# Designing a minibinder against Rnk

The target is Rnk, an RNA polymerase-binding protein from Adhaeribacter.

Target sequence: MNTIYLTEEDYRQLVNLIQTQPKKEDLLPAYIRLRTELKRAKRVPSEAIPPEVVTMNSRVRVLEKKSGSEMEISVVFPHEADFNAGKISVLSPIGMAILGSREGEEVVWTAPYCKFIYRILEVKYQPEAAASLDFH

The starting minibinder has 79 residues: MDKELKELLKEYSGKIDKKDEKFIIEQYNKIKKLKSKAKSKGERKHAYSKAQLLINFLYAYREKLIFMATKAFILLAKQ

The two are predicted to dock like this:
């Protein structure tokens, strides 16, 4: 099992998401899964997160291994999800699978009749790295 | 509209709201068109990636849509 990394800020916001969202039964499995991921995550200050780690609002290129197809997606909070822009909720299977992982790592998610294996090819944009560009 | 998609939507009639149903029909038809026009491995992979994006988007929105979304993906993925 790969170690996953979260910034302290993302950790706090994800805990808040779990605590403040309406308790809909059809979203309960996603919240349980997210809570499990948060428990095992290694938390680091935003300025210490490696730039190749997928953080909230990062733009990421991923490869699905069976088909060889690629996607470019952003992992976002649920209210920011946008299919046409490739903005995928952190509650989604792929979003939760890649959050906190780094370039080169493989992640898996299993749907009812199929299994997907993704490799993280590139973190094209990481907000934490972009914010540090102003520092000299 | 594809007969197989129509039958799938009938199976889940009343279990999805109209906005979600309209979105699914629109994206399914776009992806199927991309697949039918695909002449290269790259174009086929692009259609497949769109189908994967659709299933992930639907799953994140509502857990009970996962079975319908998976069945729609399987329809889009067959040759």
């Amino acid at each position: 099992m790969n170690t996953i990394y979260l910034t302290e800020e993302d950790y706090r916001q994800l805990v808040n998401l779990i605590q403040t969202q309406p308790k809909k039964e059809d979203l309960l499995p996603a919240y349980i899964r997210l809570r499990t991921e948060l428990k095992r995550a290694k938390r680091v200050p935003s300025e210490a997160i490696p730039p190749e780690v997928v953080t909230m609002n990062s733009r990421v290129r991923v490869l699905e291994k069976k088909s060889g197809s690629e996607m470019e997606i952003s992992v976002v909070f649920p209210h920011e999800a946008d299919f046409n822009a490739g903005k995928i909720s952190v509650l989604s299977p792929i979003g939760m699978a890649i959050l906190g992982s780094r370039e080169g790592e493989e992640v898996v998610w299993t749907a009812p009749y199929c299994k997907f294996i993704y490799r993280i090819l590139e973190v094209k944009y990481q907000p934490e790295a972009a914010a540090s560009l102003d520092f000299h | 509209m594809d007969k197989e998609l129509k039958e799938l939507l009938k199976e889940y009639s009343g279990k999805i709201d109209k906005k979600d149903e309209k979105f699914i029909i629109e994206q399914y038809n776009k992806i199927k068109k991309l697949k039918s026009k695909a002449k290269s491995k790259g174009e086929r992979k692009h259609a497949y990636s769109k189908a994967q994006l659709l299933i992930n988007f639907l799953y994140a929105y509502r857990e009970k849509l996962i079975f319908m979304a998976t069945k729609a993906f399987i329809l889009l993925a067959k040759q």

The site spans the target's strands around S69 and F116, its loop around D26, and helical stretches bearing F83 and P93. The binder meets it mainly with helices 3 and 4. All structures and binding effects described here are computed, not measured. Each mutant is made from, and compared with, the best design so far, called the working design.

## K45R/Q52L

Binder K45 lies against target G68 and S69, while binder Q52 contacts target E64, M71 and F116 and hydrogen-bonds to Y118. Replacing both helix 3 residues tightens the predicted grip, and the mutant becomes the working design.

R45 adds hydrogen bonds with target S69 and the S67 backbone. L52 gives up Y118 but offers a nonpolar surface to M71 and F116. Either replacement could explain the gain.

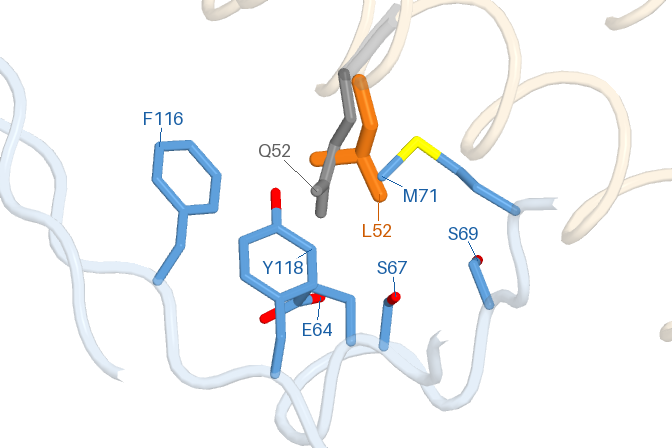
Q52L near target E64, M71, F116 and Y118, with the old side chain gray, the new one orange and target residues blue. Throughout, dashed lines are the polar contacts of just the one model drawn; the discussion ignores those that don't recur across predictions.

## F57Y/Y59S/A60G/L75I

On helix 3, F57 rests on target A81, D82, F83 and I88, Y59 on P93, W109 and A111, and A60 on S92. Binder L75 has no stable target contact. In the calculations, the combined replacements appear to boost binding greatly, and all are carried forward.

Y57 keeps the same partners, S59 loses A111, G60 only grazes the target, and I75 stays clear. Binder N56 loses its hydrogen bond to the target's I94 backbone. Smaller residues at 59 and 60 may let the helix settle better, but neither is tested alone.

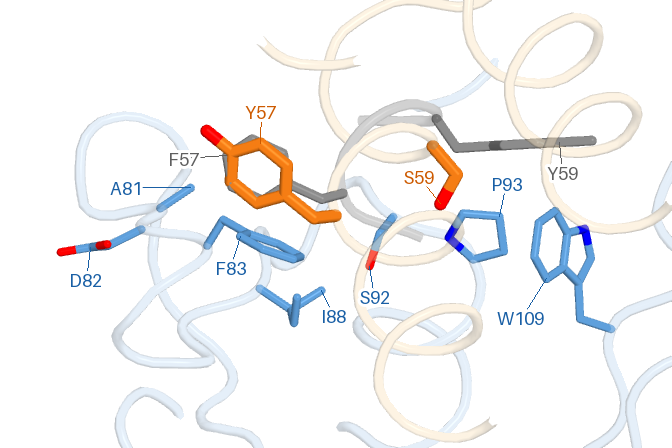
F57Y and Y59S with target A81, D82, F83, I88, P93 and W109.

## L54N/R62Q/K64E/I74V

Binder L54 contacts target F83, loop residue R62 brushes target D26 and L27, and on helix 4, K64 meets target D26 and I74 meets Y113. These replacements likely disfavor complex formation strongly, and are dropped.

No reliable binding arrangement emerges. Lost nonpolar packing or a new negative charge near target D26 could be responsible.

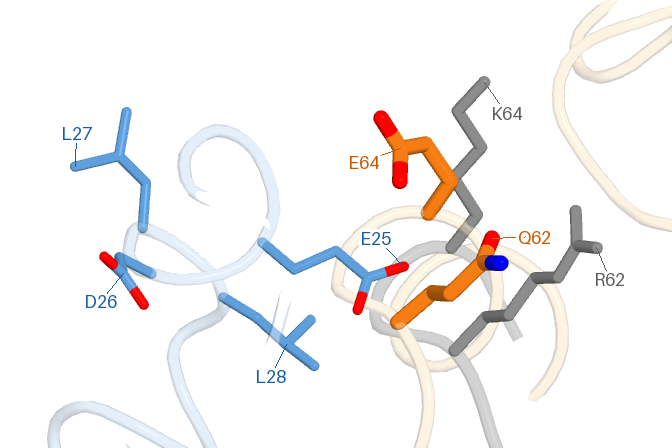
R62Q and K64E beside target E25, D26, L27 and L28.

## Y61W/K64A/T70R/K71E

Binder Y61 skims target L27, binder K64 touches target D26, and binder T70 and K71 lie on target Y113. The predicted outcome for this mutant is a large loss of affinity, so it is set aside.

W61 remains peripheral, while binder positions 64, 70 and 71 disengage and I66 leaves target P112. Helix 4 seems to lose support, though no single replacement can be blamed.

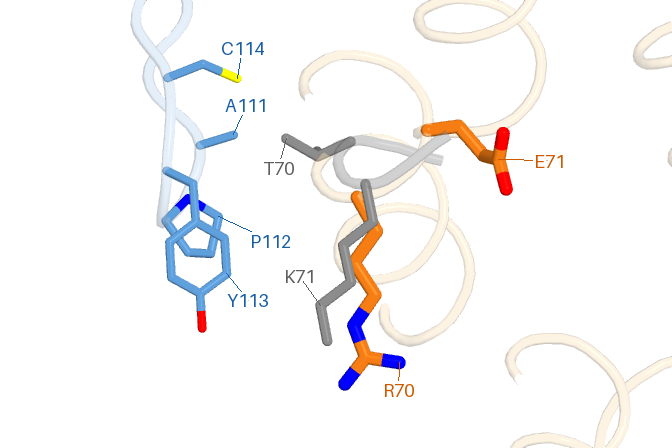
T70R and K71E near target A111, P112, Y113 and C114.

## Q27V

Binder Q27, on helix 2, leans on target F83. With valine here, predicted binding drops sharply, and glutamine stays.

V27 makes no lasting target contact, and binder F23 also loses F83. The shorter, branched side chain probably cannot reach the ring, so being more hydrophobic does not help.

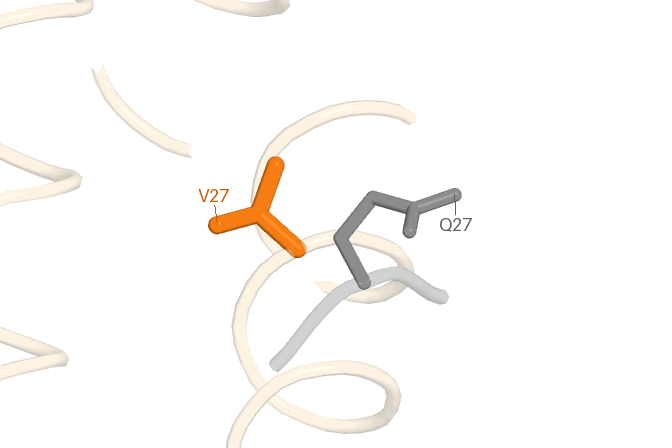
Q27V, with the old binder laid onto the new pose and no target residue close enough to draw.

## I55Y

Binder I55, on helix 3, contacts target W109 and F116. The mutant carrying tyrosine is predicted to outperform the working design, and takes its place.

Y55 trades W109 for P93 while keeping F116. Binder N56 regains its hydrogen bond to the target's I94 backbone, although its bond to Y118 is lost. Aromatic rings pack well against proline, which plausibly explains the gain.

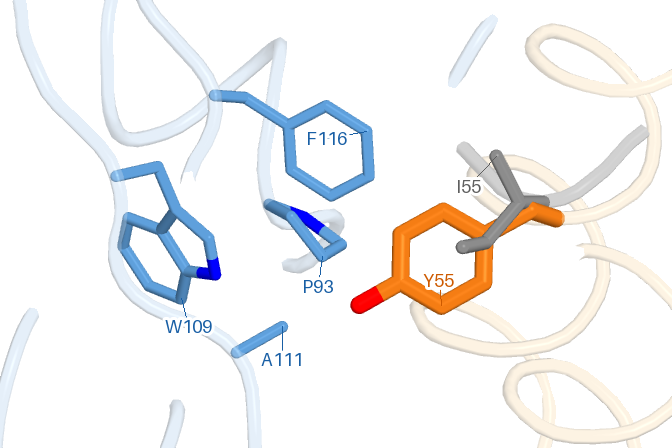
I55Y among target P93, W109, A111 and F116.

## F23L/L52E/L53W/F67M

Binder F23 touches target F83, L52 touches E64, M71 and F116, and L53 touches M71, F83 and I88. Binder F67 grazes target Y113. Altering all four greatly loosens the predicted grip, and the mutant is discarded.

The complex cannot be modelled with confidence. Glutamate at 52 would bring a like charge toward target E64, and tryptophan may overfill position 53, but these effects are not separated.

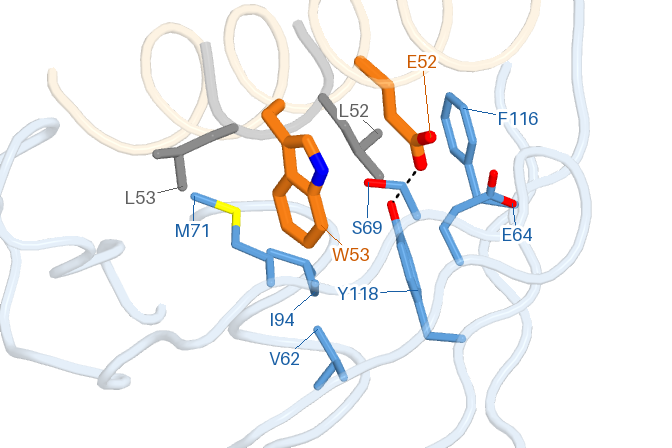
L53W and L52E near target E64, M71, I94, F116 and Y118.

## R62K

Binder R62, in the loop between helices 3 and 4, sits near the similarly charged target K23. By the calculations, lysine appears neutral for binding, so arginine remains.

K62 lightly touches target D26 and L27. The charge is conserved, and this edge position seems to have little need for arginine's particular shape.

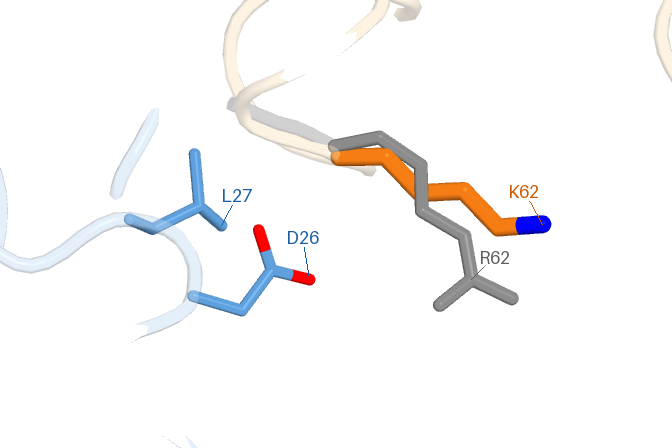
R62K beside target D26 and L27.

## L53N/F73I

Binder L53 nestles among target M71, F83 and I88, and binder F73, on helix 4, rests on target F116. L53N/F73I likely hinders complex formation severely, and is not kept.

N53 retains only target M71, and the new isoleucine scarcely reaches F116. Both replacements reduce nonpolar packing, so either may contribute.

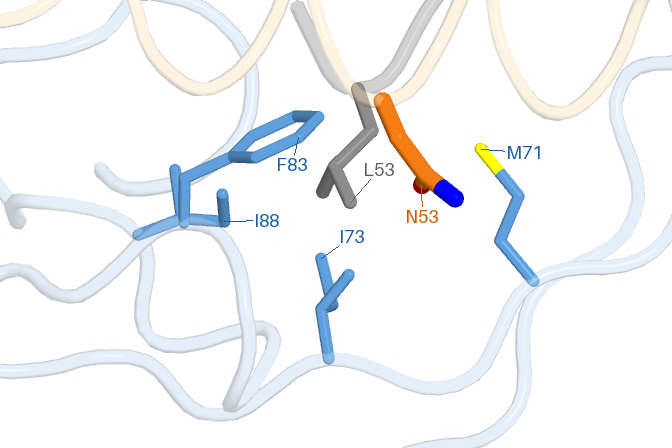
L53N with target M71, I73, F83 and I88.

## Y48F/Y61K

Binder Y48 hydrogen-bonds to target E64 and contacts S67 and S69, while binder Y61 brushes target D26 and L27. The prediction for this pair is essentially unchanged affinity, and the working design stands.

F48 keeps only target S67, and K61 remains marginal. Unless the replacements offset each other, the hydroxyl's bond is dispensable, perhaps because water satisfies target E64 equally well.

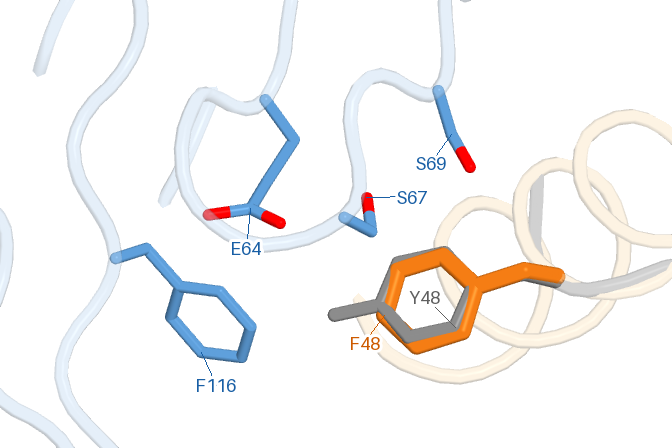
Y48F near target E64, S67, S69 and F116.

## R44K/G60A/R62S/K71D

Binder R44 and K71 have no persistent target contacts, G60 skims target L27, S89, L91 and S92, and R62 lies near target K23. Given these replacements, computed binding falls steeply, and none is retained.

A60 now presses on target L91 and S92, S62 meets D26, D71 grazes Y113, and K44 stays clear. The added methyl at 60 may crowd a close approach, although the charge changes could also matter.

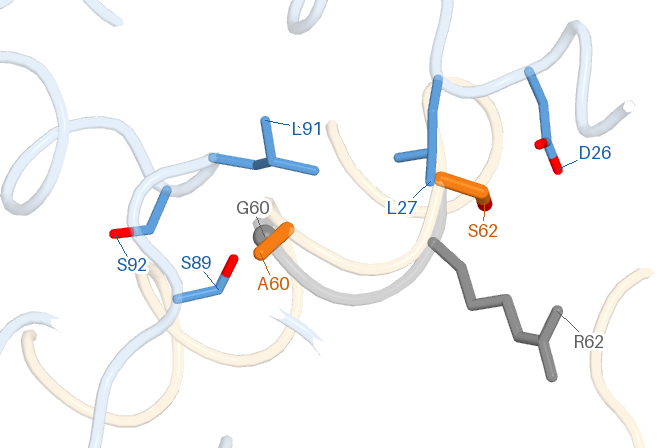
G60A and R62S with target D26, L27, S89, L91 and S92.

## R45H/Y57V

Binder R45 contacts target G68 and hydrogen-bonds with S69 and the S67 backbone. Binder Y57 covers target A81, D82, F83 and I88. This mutant is predicted to bind far less well than the working design, and is rejected.

H45 preserves arginine's contacts, whereas V57 loses target A81 and D82. Reduced coverage at 57 is the more evident explanation, but histidine may share responsibility.

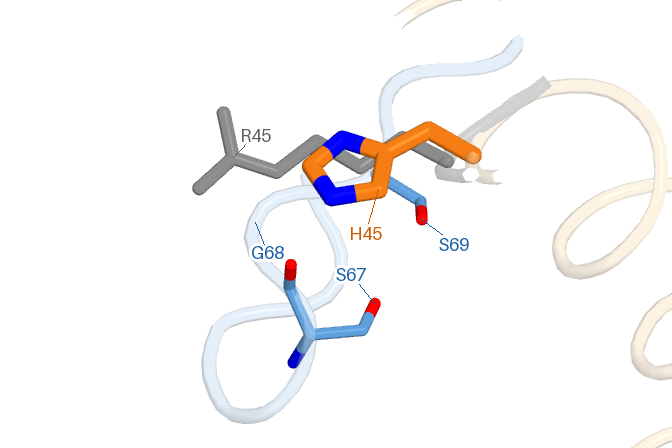
R45H beside target S67, G68 and S69.

## L54I

Binder L54, on helix 3, lies against target F83. Changing it to isoleucine weakens the modelled grip considerably, so leucine stays.

I54 still touches F83, and that contact alone does not explain the loss. Elsewhere, binder N56 leaves target P93 and binder E63 loses a backbone hydrogen bond to target D26. Branching next to the backbone may shift how the helix sits.

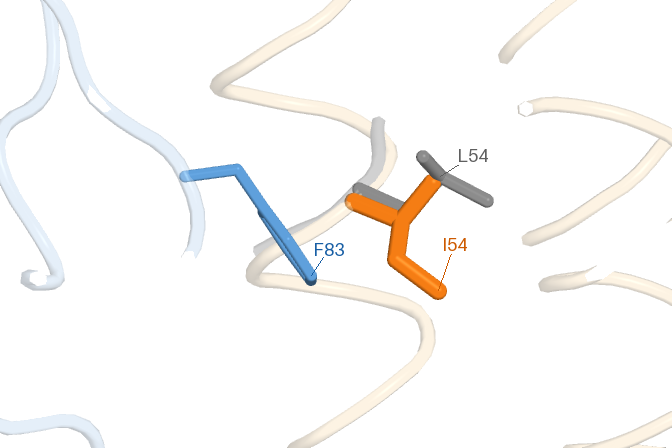
L54I next to target F83.

## S49A/T70E

Binder S49 grazes target S69, E70 and M71, and binder T70 contacts target Y113. In the models, S49A/T70E appears to make little difference to binding, and it is not adopted.

A49 remains marginal. The new glutamate spreads across target A111 through C114 and hydrogen-bonds to the Y113 and C114 backbone. The cost of stripping water from its charge may cancel that benefit.

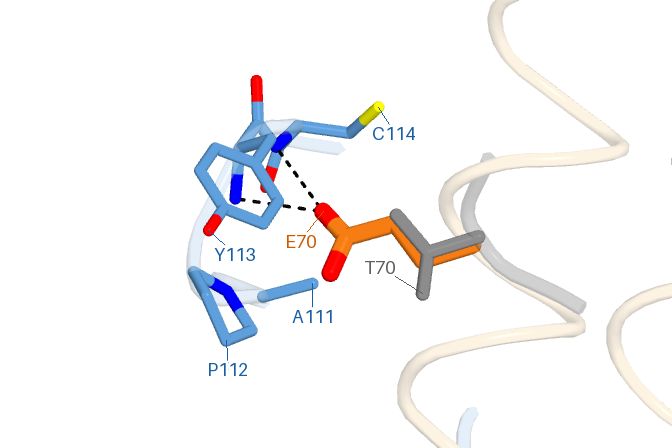
T70E with target A111, P112, Y113 and C114.

## G60A/Y61F/R62K/F73Y

Binder G60 sits lightly near target S92, Y61 brushes target D26 and L27, R62 neighbors K23, and F73 contacts F116. Together, these replacements likely work strongly against complex formation, and the working design is unchanged.

A60 presses on target S92, F61 skims L27, K62 meets D26, and Y73 keeps F116. Binder R45 loses its hydrogen bonds to the target. R62K was neutral alone, while G60A recurs from another weakened mutant, making crowding at 60 a reasonable but unproven cause.

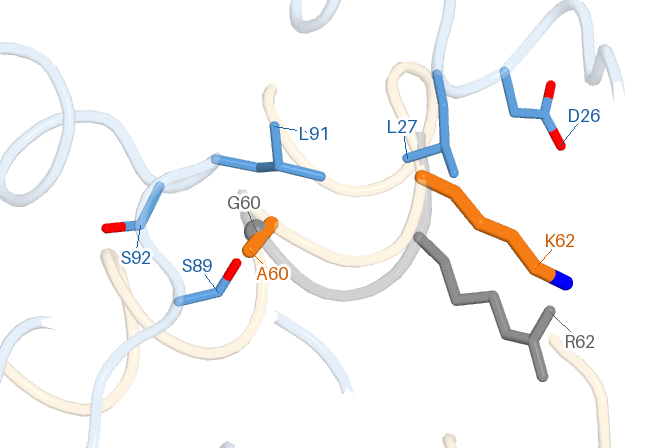
G60A and R62K near target D26, L27, S89, L91 and S92.

## L54N

Here the binder's L54, which contacts target F83, is replaced by asparagine alone. The expected result is a major loss of affinity, and leucine is retained.

No dependable complex is obtained, so L54N could by itself account for the earlier combination containing it. Together with L54I, this suggests that the position needs both leucine's nonpolar character and its shape.

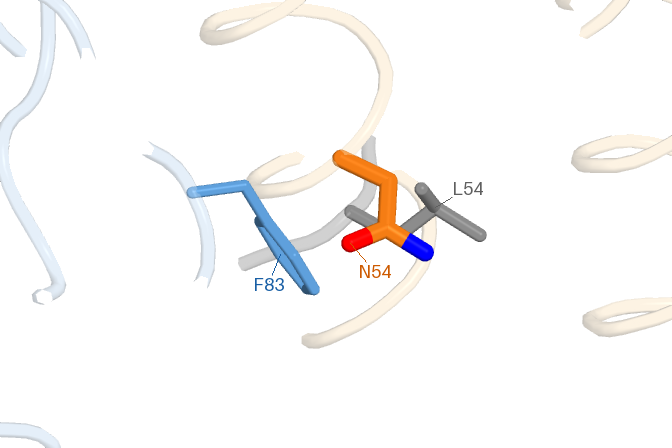
L54N next to target F83.

## R45M

Binder R45 lies along target G68 and S69 and hydrogen-bonds to the S67 backbone. With methionine, predicted binding drops, and the replacement is not carried forward.

M45 keeps target G68 and its own backbone hydrogen bond to S69, but loses the S67 bond. Its side chain has no hydrogen-bond donor, which probably accounts for the decline.

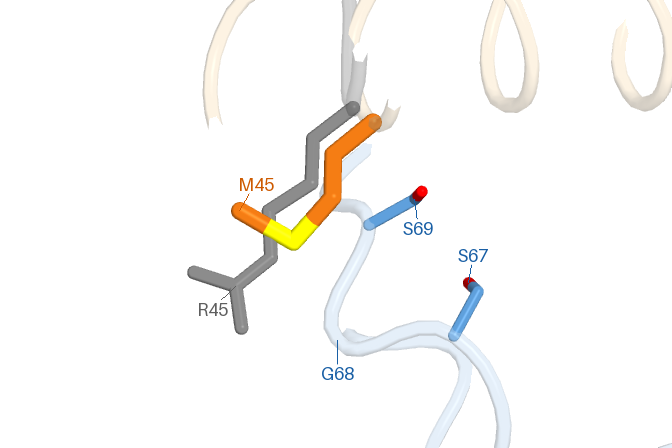
R45M beside target S67, G68 and S69.

## Q27K/R45I

Binder Q27 touches target F83, and binder R45 engages target S67 through S69. The mutant with both replacements falls far short of the working design in predicted binding, and is set aside.

K27 keeps target F83 and adds a hydrogen bond to N84. I45 holds only S69 and, like methionine, cannot bond to the S67 backbone. This points toward position 45, without clearing lysine at 27.

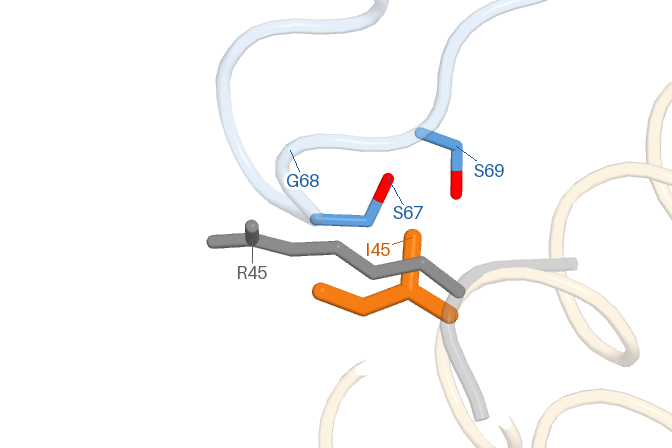
R45I beside target S67, G68 and S69.

## What the target asks of a binder

The best design carries K45R/Q52L/I55Y/F57Y/Y59S/A60G/L75I. Its interface is modelled with confidence, and its predicted binding far exceeds that of the starting design.

Final sequence: MDKELKELLKEYSGKIDKKDEKFIIEQYNKIKKLKSKAKSKGERRHAYSKALLLYNYLSGYREKLIFMATKAFIILAKQ

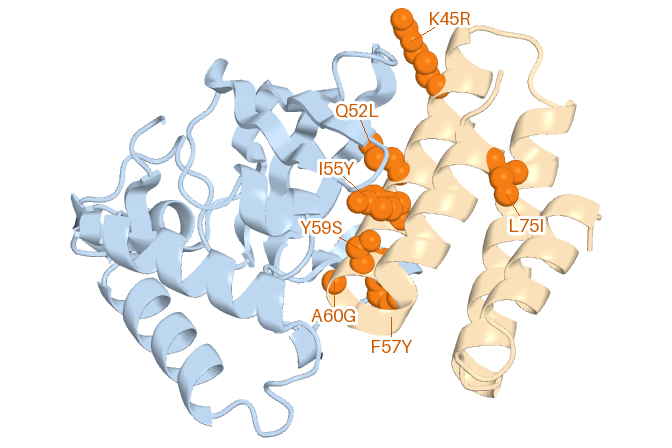
The final complex, with the target pale blue, the binder pale orange and side chains that differ from the start as orange spheres.

The predictions favor an interface built on helix 3, with target F83 surrounded by binder F23, Q27, L53, L54 and Y57. The clearest preferences, from single replacements, are leucine at 54, glutamine over valine at 27, tyrosine at 55 against target P93 and F116, and a hydrogen-bond donor such as arginine at 45 for the target's S67 backbone.

Combined replacements more tentatively favor leucine at 52 and 53 against target M71, an aromatic ring at 57, and small residues at 59 and 60. Helix 4 adds contacts with target Y113 and F116, while binder positions 48, 49, 61 and 62 seem to tolerate some change.

The models argue against asparagine or isoleucine at 54, a nonpolar side chain at 45, and probably anything larger than glycine at 60. Extra contacts alone do not ensure stronger predicted binding.